# Fitting an antibody to a DUF6894 domain

A leucine sat in the middle of the target site, a greasy side chain in a loop otherwise rich in aspartate and glutamate. The target was a DUF6894 domain-containing protein from Methylobacterium, and the binder was an antibody Fv with a heavy chain (HC) and a light chain (LC).

Target sequence: MPRYFFDIHDGEFLQDKDGLELANLSAARAEARRALTGLIGCCDEAKDAAHVRVDVRCEGGQRLLAATLLLVVEDIQAASLP

Starting design: VH: EVQLVESGGGLVQPGGSLRLSCAASGFTLNSYYMHWVRQAPGKGLEWVASIRPSSGSISYADSVKGRFTISADTSKNTAYLQMNSLRAEDTAVYYCARATRSLEHLQIGQYFAYWGQGTLVTVSS VL: DIQMTQSPSSLSASVGDRVTITCRASQSIDSNFLAWYQQKPGKAPKLLIYSTDKLQSGVPSRFSGSRSGTDFTLTISSLQPEDFATYYCQQQHNRLSFTFGQGTKVELK

Predicted starting complex, target first:
């Protein structure tokens, strides 16, 4: 099975030196999506904005795809409410 | 060289307040997770609070939630622990620590690789 | 919440002995969420092992970590005089929060 590497960019760069053996690029894409959602949900008090990117590399080092998740929470209120 | 220096410890009465500082040098605090860990005399380690200024991530131990506030001033490269409504059980040496992170099998672990020398807080009548 | 039970609470051993310290988690945790620290009297803790079995830079190779199910083990293959200290395991929760074991004091005979 091919080995894919998942580098994380969330304000700090974390290089994946171990990788995962996965059947194909479609499986690697699914794992990247799963990793993104897990990274967002890691805090007791979450910021109203988050930006996380996962780069998928093959064993030869070539970057194959990048997945980015952006979370934005905005207060919507009428400041003039009595 | 990475260095962390705590200050602001001292003697305070129950119900009082104290602000601890953790001055960082050798790195830009903004991008890292910073932690406070305390150790009561003769006891083990207890994690207290964490902050990552760049993401706004903050977490507290249940024992201090609502009484302590962790913050950072990135322009001074300093993290703070504001301790209010202090109790005798808050008596401890307070350490600040900087985490390093490791990615393994899509899990990100944090490890307290850098520690300050600690500052003693005594809560006593 | 996951609880960590560290054993023994203290032990006495001679230089050259093999020393084993165990942390038991109340439920399964990811290997990447377990670390071991050494603390000498009057000093801050020092990271020894991260990700269950990975040696921190500058830590002697006589230290090693392993797991079996929910039991995590720190081993010192041949105890040295400088290894007299208290050892703590630490786990990270799914959230940004952490729990330390209660500690194991290692005393040289």
């Amino acid at each position: 099975m091919p080995r894919y590497f998942f580098d994380i960019h969330d304000g700090e760069f974390l290089q994946d030196k171990d990788g995962l053996e996965l059947a194909n690029l479609s499986a690697a894409r699914a794992e990247a999506r799963r990793a993104l959602t897990g990274l967002i949900g890691c805090c007791d008090e979450a910021k109203d904005a988050a930006h996380v990117r996962v780069d998928v590399r093959c064993e030869g080092g070539q970057r194959l795809l990048a997945a980015t998740l952006l979370l934005v929470v905005e207060d919507i209120q009428a400041a003039s409410l009595p | 060289e990475v260095q962390l220096v705590e200050s602001g410890g001292g003697l305070v009465q129950p119900g009082g307040s104290l602000r601890l500082s953790c001055a960082a040098s050798g790195f830009t605090l903004n991008s890292y997770y910073m932690h406070w860990v305390r150790q009561a005399p003769g006891k083990g380690l207890e994690w207290v609070a964490s902050i990552r200024p760049s993401s706004g991530s903050i977490s507290y131990a249940d024992s201090v939630k609502g009484r302590f506030t962790i913050s950072a001033d990135t322009s001074k490269n300093t993290a703070y622990l504001q301790m209010n409504s202090l109790r005798a059980e808050d008596t401890a040496v307070y350490y600040c620590a900087r985490a390093t992170r490791s990615l393994e099998h899509l899990q990100i672990g944090q490890y307290f690789a850098y520690w300050g020398q600690g500052t003693l807080v005594t809560v006593s009548s | 919440d996951i609880q960590m039970t560290q054993s023994p609470s203290s032990l006495s051993a001679s230089v050259g002995d093999r020393v084993t310290i165990t942390c038991r988690a109340s439920q399964s945790i990811d290997s990447n969420f377990l670390a071991w620290y050494q603390q000498k009297p009057g000093k801050a803790p020092k990271l020894l092992i991260y990700s269950t079995d990975k040696l921190q830079s500058g830590v002697p190779s006589r230290f090693s970590g392993s797991r079996s199910g929910t039991d995590f083990t720190l081993t010192i293959s041949s105890l040295q005089p400088e290894d007299f200290a208290t050892y703590y395991c630490q786990q990270q929760h799914n959230r940004l929060s952490f729990t330390f074991g209660q500690g194991t004091k290692v005393e040289l005979k």

Every structure and outcome here came from computer prediction, and none from measurement at the bench. Residues were numbered sequentially along each chain, without an antibody numbering scheme.

The leucine, target L14, lay beside I8 on a strand and L39 on a helix. The HC's CDR-H3 covered this hydrophobic patch, while CDR-H2 ran along the target loop carrying D44, E45 and K47. The starting design served as the first running best.

## 1. HC R101Y

HC R101, in CDR-H3, formed salt bridges with target D10 and E12 and rested against L14. Versus the running best, the R101Y variant was predicted to be a far weaker binder.

No reliable pose emerged for the tyrosine. Its neutral ring could not replace the charge pairing and may also have been awkward to accommodate. The edit was dropped.

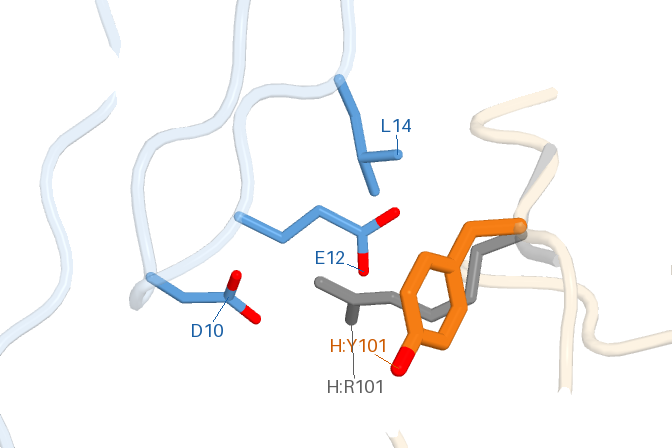
HC R101Y overlaid on the earlier design's pose, with the old side chain gray, the new one orange, and target D10, E12 and L14 blue. Throughout, dashed lines are the polar contacts of just the one model drawn; only those that persist from model to model count as bonds in the text.

## 2. HC L103K

HC L103, also in CDR-H3, lay against target I8, L14 and D16. With the running best as reference, L103K was computed to be much worse.

The lysine could not be placed with confidence. Despite the nearby D16, bringing a charge onto I8 and L14 was probably costly, since charged groups resist giving up their water. Leucine stayed.

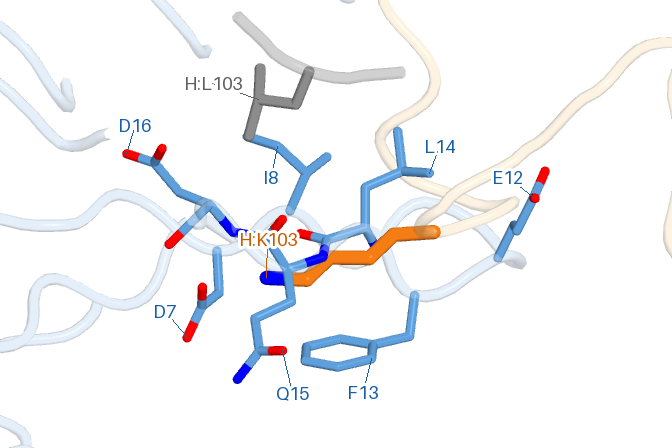
HC L103K overlaid on the earlier pose, with target I8, L14, D16 and neighbouring residues.

## 3. HC Y33W

HC Y33, in CDR-H1, had no consistent contact with the target. Predicted affinity went down with Y33W.

The tryptophan's position was uncertain, and no lost contact explained the decline. The larger ring may have crowded the surrounding loops. The edit was discarded.

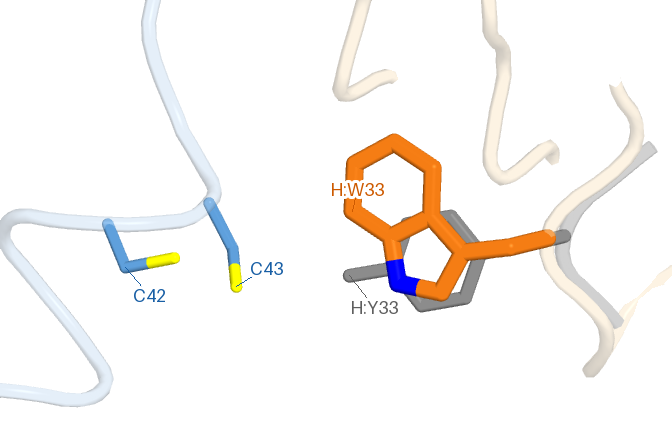
HC Y33W, shown with target C42 and C43.

## 4. HC E104S

HC E104, in CDR-H3, held its negative charge close to that of target D18. The E104S variant's modelled binding outperformed the running best.

Serine formed a hydrogen bond with D18, so a likely repulsion had given way to an attraction. This apparently outweighed the loss of a salt bridge between HC R52 and target E12. The variant became the running best.

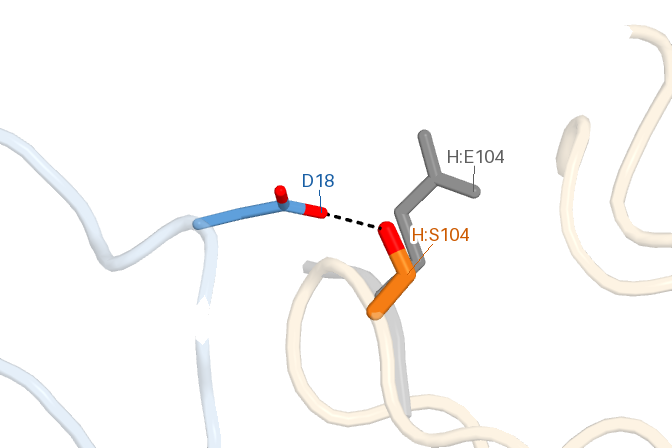
HC E104S, shown with target D18.

## 5. HC S55R

HC S55, in CDR-H2, shared a backbone-to-backbone hydrogen bond with target K47. Versus the running best, the S55R variant was predicted to be about as good a binder.

Arginine kept that bond, leaned on target D10 and hydrogen-bonded to the backbones of D10 and H51. The cost of immobilizing a long side chain may have cancelled these gains. Serine was retained.

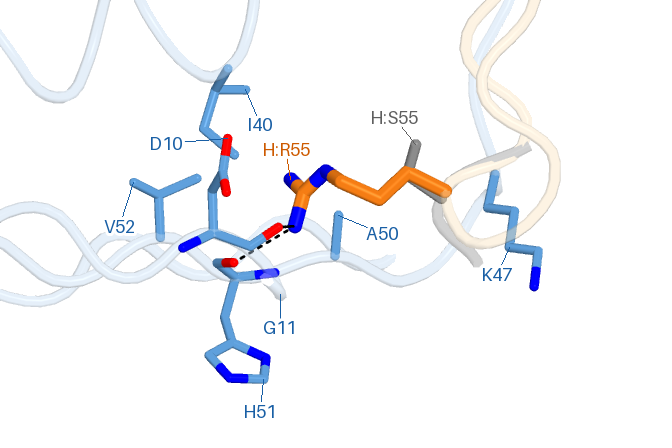
HC S55R, shown with target D10, K47, H51 and nearby residues.

## 6. HC I58K+I108L

HC I58, in CDR-H2, bonded through its backbone to the backbones of target D44 and E45, and its side chain touched E45. HC I108, in CDR-H3, nestled against target I8, L14 and L39. Compared with the running best, I58K+I108L was computed to be far worse.

Neither new residue had a dependable pose. Leucine branches differently from isoleucine and might have fitted the patch poorly, but the effects of the edits could not be separated. Both were dropped.

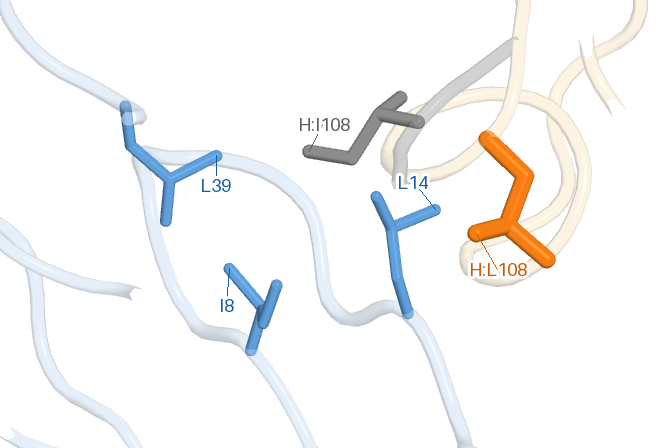
HC I108L overlaid on the earlier pose, with target I8, L14 and L39.

## 7. HC S59Y

HC S59, in CDR-H2, only grazed target C42, C43 and D44. With S59Y, predicted affinity fell.

Tyrosine settled against C43, but backbone hydrogen bonds disappeared from HC S54 and S55 to target K47, and from HC I58 to target E45. The ring probably pushed the two loops out of alignment. The edit was not kept.

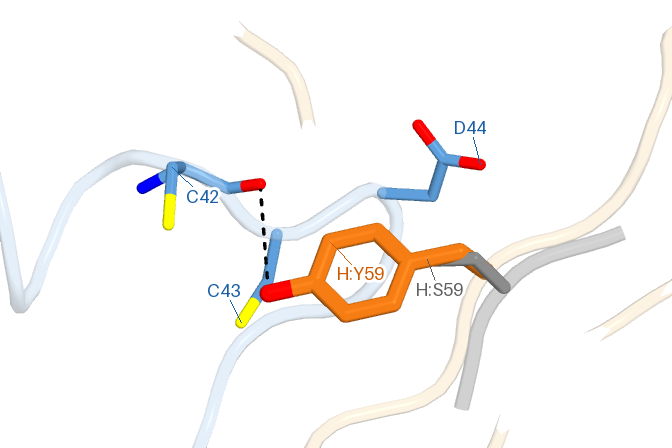
HC S59Y, shown with target C42, C43 and D44.

## 8. HC I58R

This variant changed only HC I58, which touched target E45 and paired with the backbone of D44 and E45. Its modelled binding paralleled the running best.

Arginine preserved those contacts and added a salt bridge to E45. Salt bridges exposed to water often contribute little, which may have been the case here. Isoleucine remained.

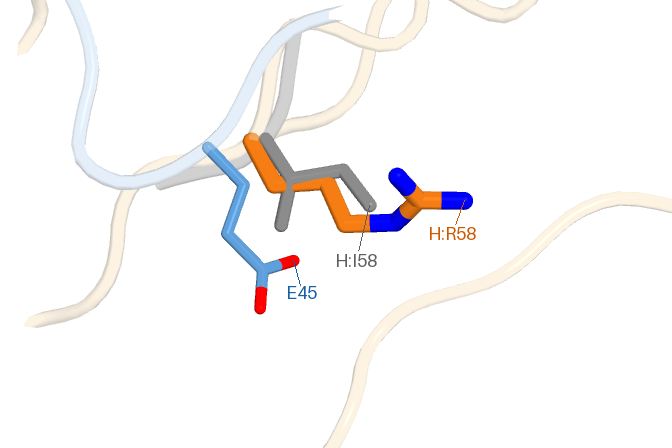
HC I58R, shown with target E45.

## 9. HC Y32K

HC Y32, in CDR-H1, made no lasting contact with the target. Versus the running best, the Y32K variant was predicted to be the stronger binder.

Lysine lay along target E12 and formed a salt bridge with it, while neighbouring HC S31 gained a hydrogen bond to the same glutamate. An unused position had apparently become a useful partner for the acidic loop. Y32K joined E104S in the running best.

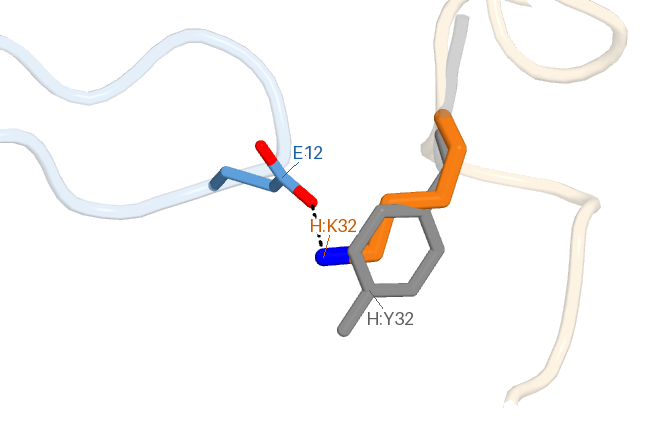
HC Y32K, shown with target E12.

## 10. HC R101L

HC R101 still bridged to target D10 and E12 while touching L14. Set against the running best, R101L was computed to be worse.

Leucine kept the L14 contact but forfeited the salt bridges, and HC S31 lost its bond to E12. New contacts from HC S57 to target C43 and from LC R95 to target D10 did not compensate. Together with R101Y, this suggested that the position needed its positive charge, and arginine stayed.

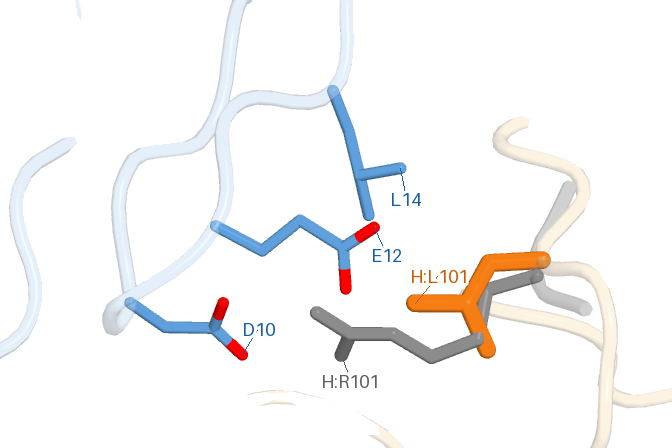
HC R101L, shown with target D10, E12 and L14.

## 11. HC L29I

HC L29, in CDR-H1, did not regularly touch the target. Predicted affinity stayed about level with L29I.

Isoleucine made no steady contact either, as might be expected of a conservative swap away from the interface. The running best was unchanged.

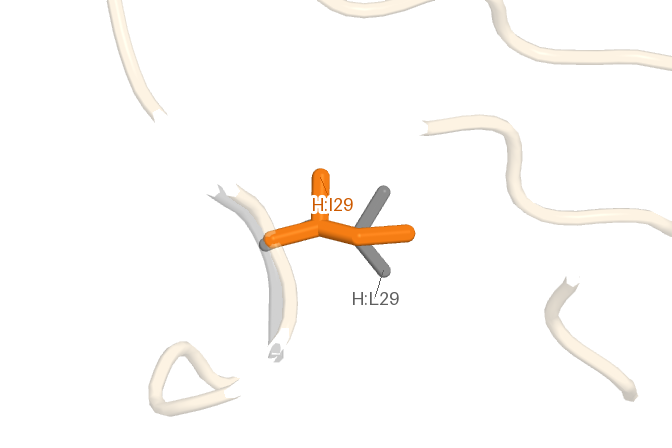
HC L29I, with no target residue near enough to be drawn.

## 12. HC S54N

HC S54, in CDR-H2, used its backbone to hydrogen-bond to target K47. The S54N variant's modelled binding roughly matched the running best.

Asparagine kept the bond, presumably because it did not depend on the side chain. The bond from HC S31 to target E12 vanished without evident penalty. The edit was not adopted.

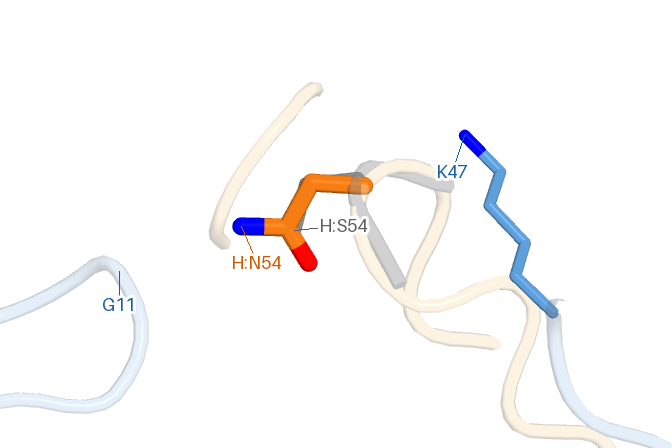
HC S54N, shown with target G11 and K47.

## 13. HC S54Q+I58N

These edits replaced HC S54, bonded to target K47, and HC I58, which touched target E45 and paired with the D44 and E45 backbone. Versus the running best, the S54Q+I58N variant was predicted to be the weaker binder.

Glutamine kept the K47 bond and added one to the backbone of target D10, but HC N58 merely brushed D44. HC Y60 lost its hold on target D44, and HC S31 its bond to target E12. The disrupted backbone pairing was a plausible cause, although neither edit was tested alone. Both were discarded.

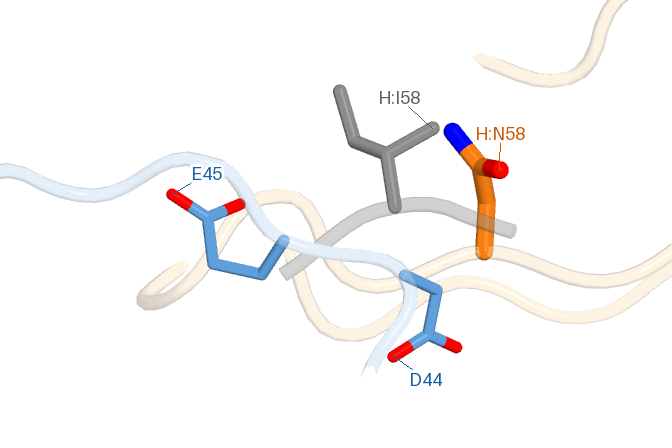
HC I58N, shown with target D44 and E45.

## 14. HC S55R

HC S55, with its backbone bond to target K47, was changed to arginine again, now with Y32K present. Relative to the running best, S55R was computed to be roughly equivalent.

Arginine kept the K47 bond and again reached target D10 and the H51 backbone, while HC Y60 stopped resting on target D44. The extra contacts brought no evident benefit, and serine stayed.

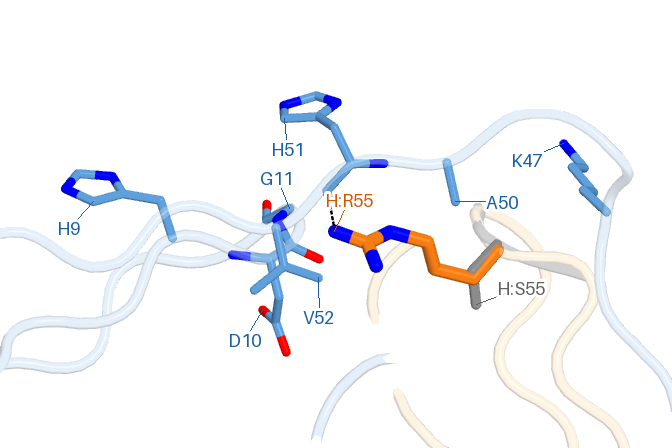
HC S55R, shown with target D10, K47, H51 and their neighbours.

## 15. HC G56W

HC G56, in CDR-H2, made only glancing contact with target E45, A46 and K47. Predicted affinity was essentially flat with G56W.

Tryptophan lay against K47. There seemed to be room for a large ring, but little to gain from covering a flexible lysine. The edit was set aside.

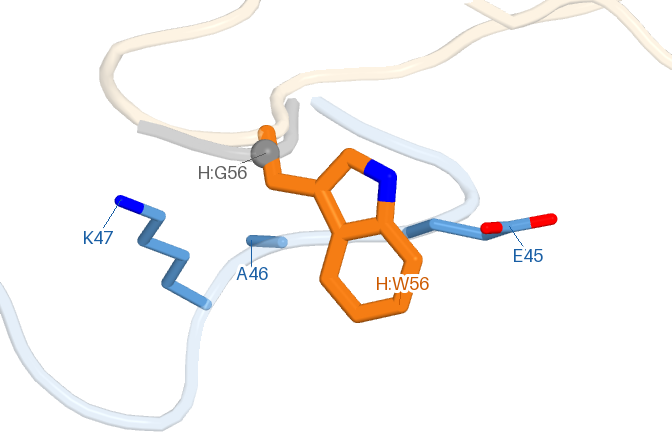
HC G56W, shown with target E45, A46 and K47.

## 16. HC I58V

HC I58 still touched target E45 and paired with the backbone of D44 and E45. The I58V variant's modelled binding was on a par with the running best.

Valine gave up the side-chain contact but preserved the backbone bonds, and HC S57 gained contact with target C43. As with arginine, intact backbone pairing seemed to matter more than the side chain. Isoleucine was kept.

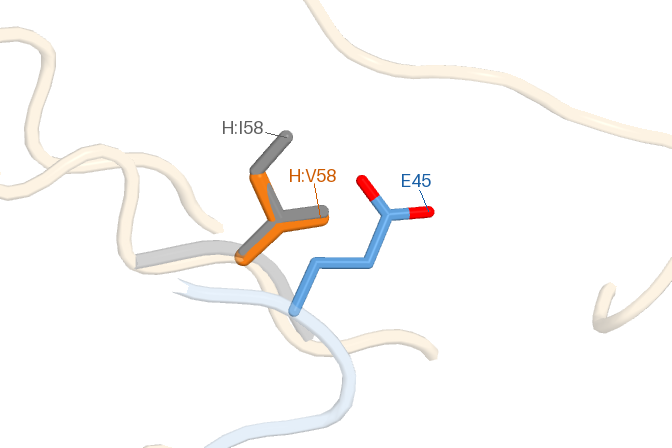
HC I58V, shown with target E45.

## 17. HC S31K+L103A

HC S31, in CDR-H1, touched and hydrogen-bonded to target E12. HC L103, in CDR-H3, lay against target I8, L14 and D16. Versus the running best, the S31K+L103A variant was predicted to be the stronger binder.

Lysine rested on E12 and bonded to the backbone of target G11. Alanine still touched I8 and L14, but no longer D16. Elsewhere, HC R52 regained its salt bridge with target E12, HC L106 reached target V54, and LC K54 formed a salt bridge with target D18.

Alanine, small and uncharged unlike the lysine tried there, may have let CDR-H3 settle closer, while HC K31 added charge beside the acidic loop. Neither edit could be credited alone, and both were carried forward.

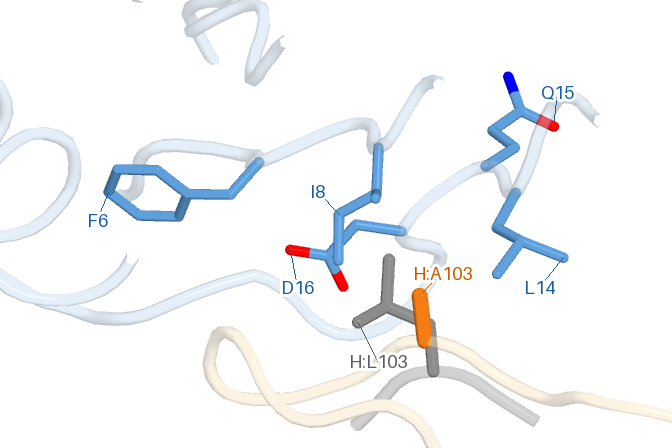
HC L103A, shown with target F6, I8, L14, Q15 and D16.

## The final design

The best design overall carried HC S31K+Y32K+L103A+E104S. It had a confidently modelled interface and was predicted to bind far better than the start.

Final design: VH: EVQLVESGGGLVQPGGSLRLSCAASGFTLNKKYMHWVRQAPGKGLEWVASIRPSSGSISYADSVKGRFTISADTSKNTAYLQMNSLRAEDTAVYYCARATRSASHLQIGQYFAYWGQGTLVTVSS VL: DIQMTQSPSSLSASVGDRVTITCRASQSIDSNFLAWYQQKPGKAPKLLIYSTDKLQSGVPSRFSGSRSGTDFTLTISSLQPEDFATYYCQQQHNRLSFTFGQGTKVELK

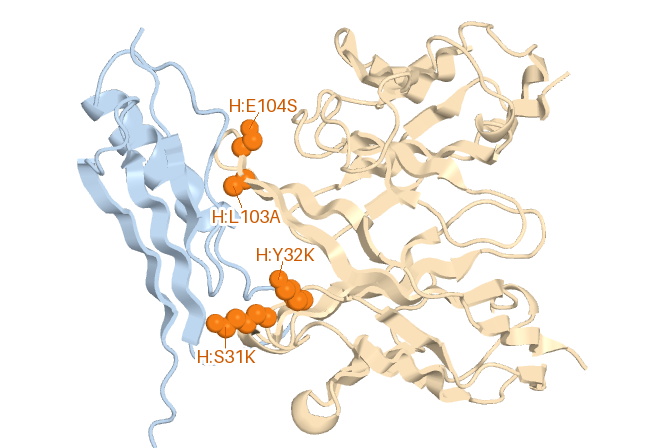
The whole final complex, with the target pale blue, the binder pale orange and the side chains that differ from the start as orange spheres.

## What this target wanted

The predictions favored positive charge facing target D10 and E12, supplied by HC R52, R101 and K32, with HC K31 alongside. Opposite target D18, they favored a small hydrogen-bonding residue at HC 104 over an acid.

On the hydrophobic patch, they favored nonpolar side chains. HC A103 and I108 covered target I8 and L14, with I108 also reaching L39, while HC L106 met target F6, E31, A35 and V54. Alanine sufficed at HC 103, at least in the company of HC K31.

Along CDR-H2, they favored leaving the backbone pairing with target D44, E45 and K47 undisturbed, and extra side-chain contacts there earned little. The changes they disfavored were removing the charge at HC 101, placing lysine at HC 103, and introducing larger aromatic side chains at HC 33 or HC 59.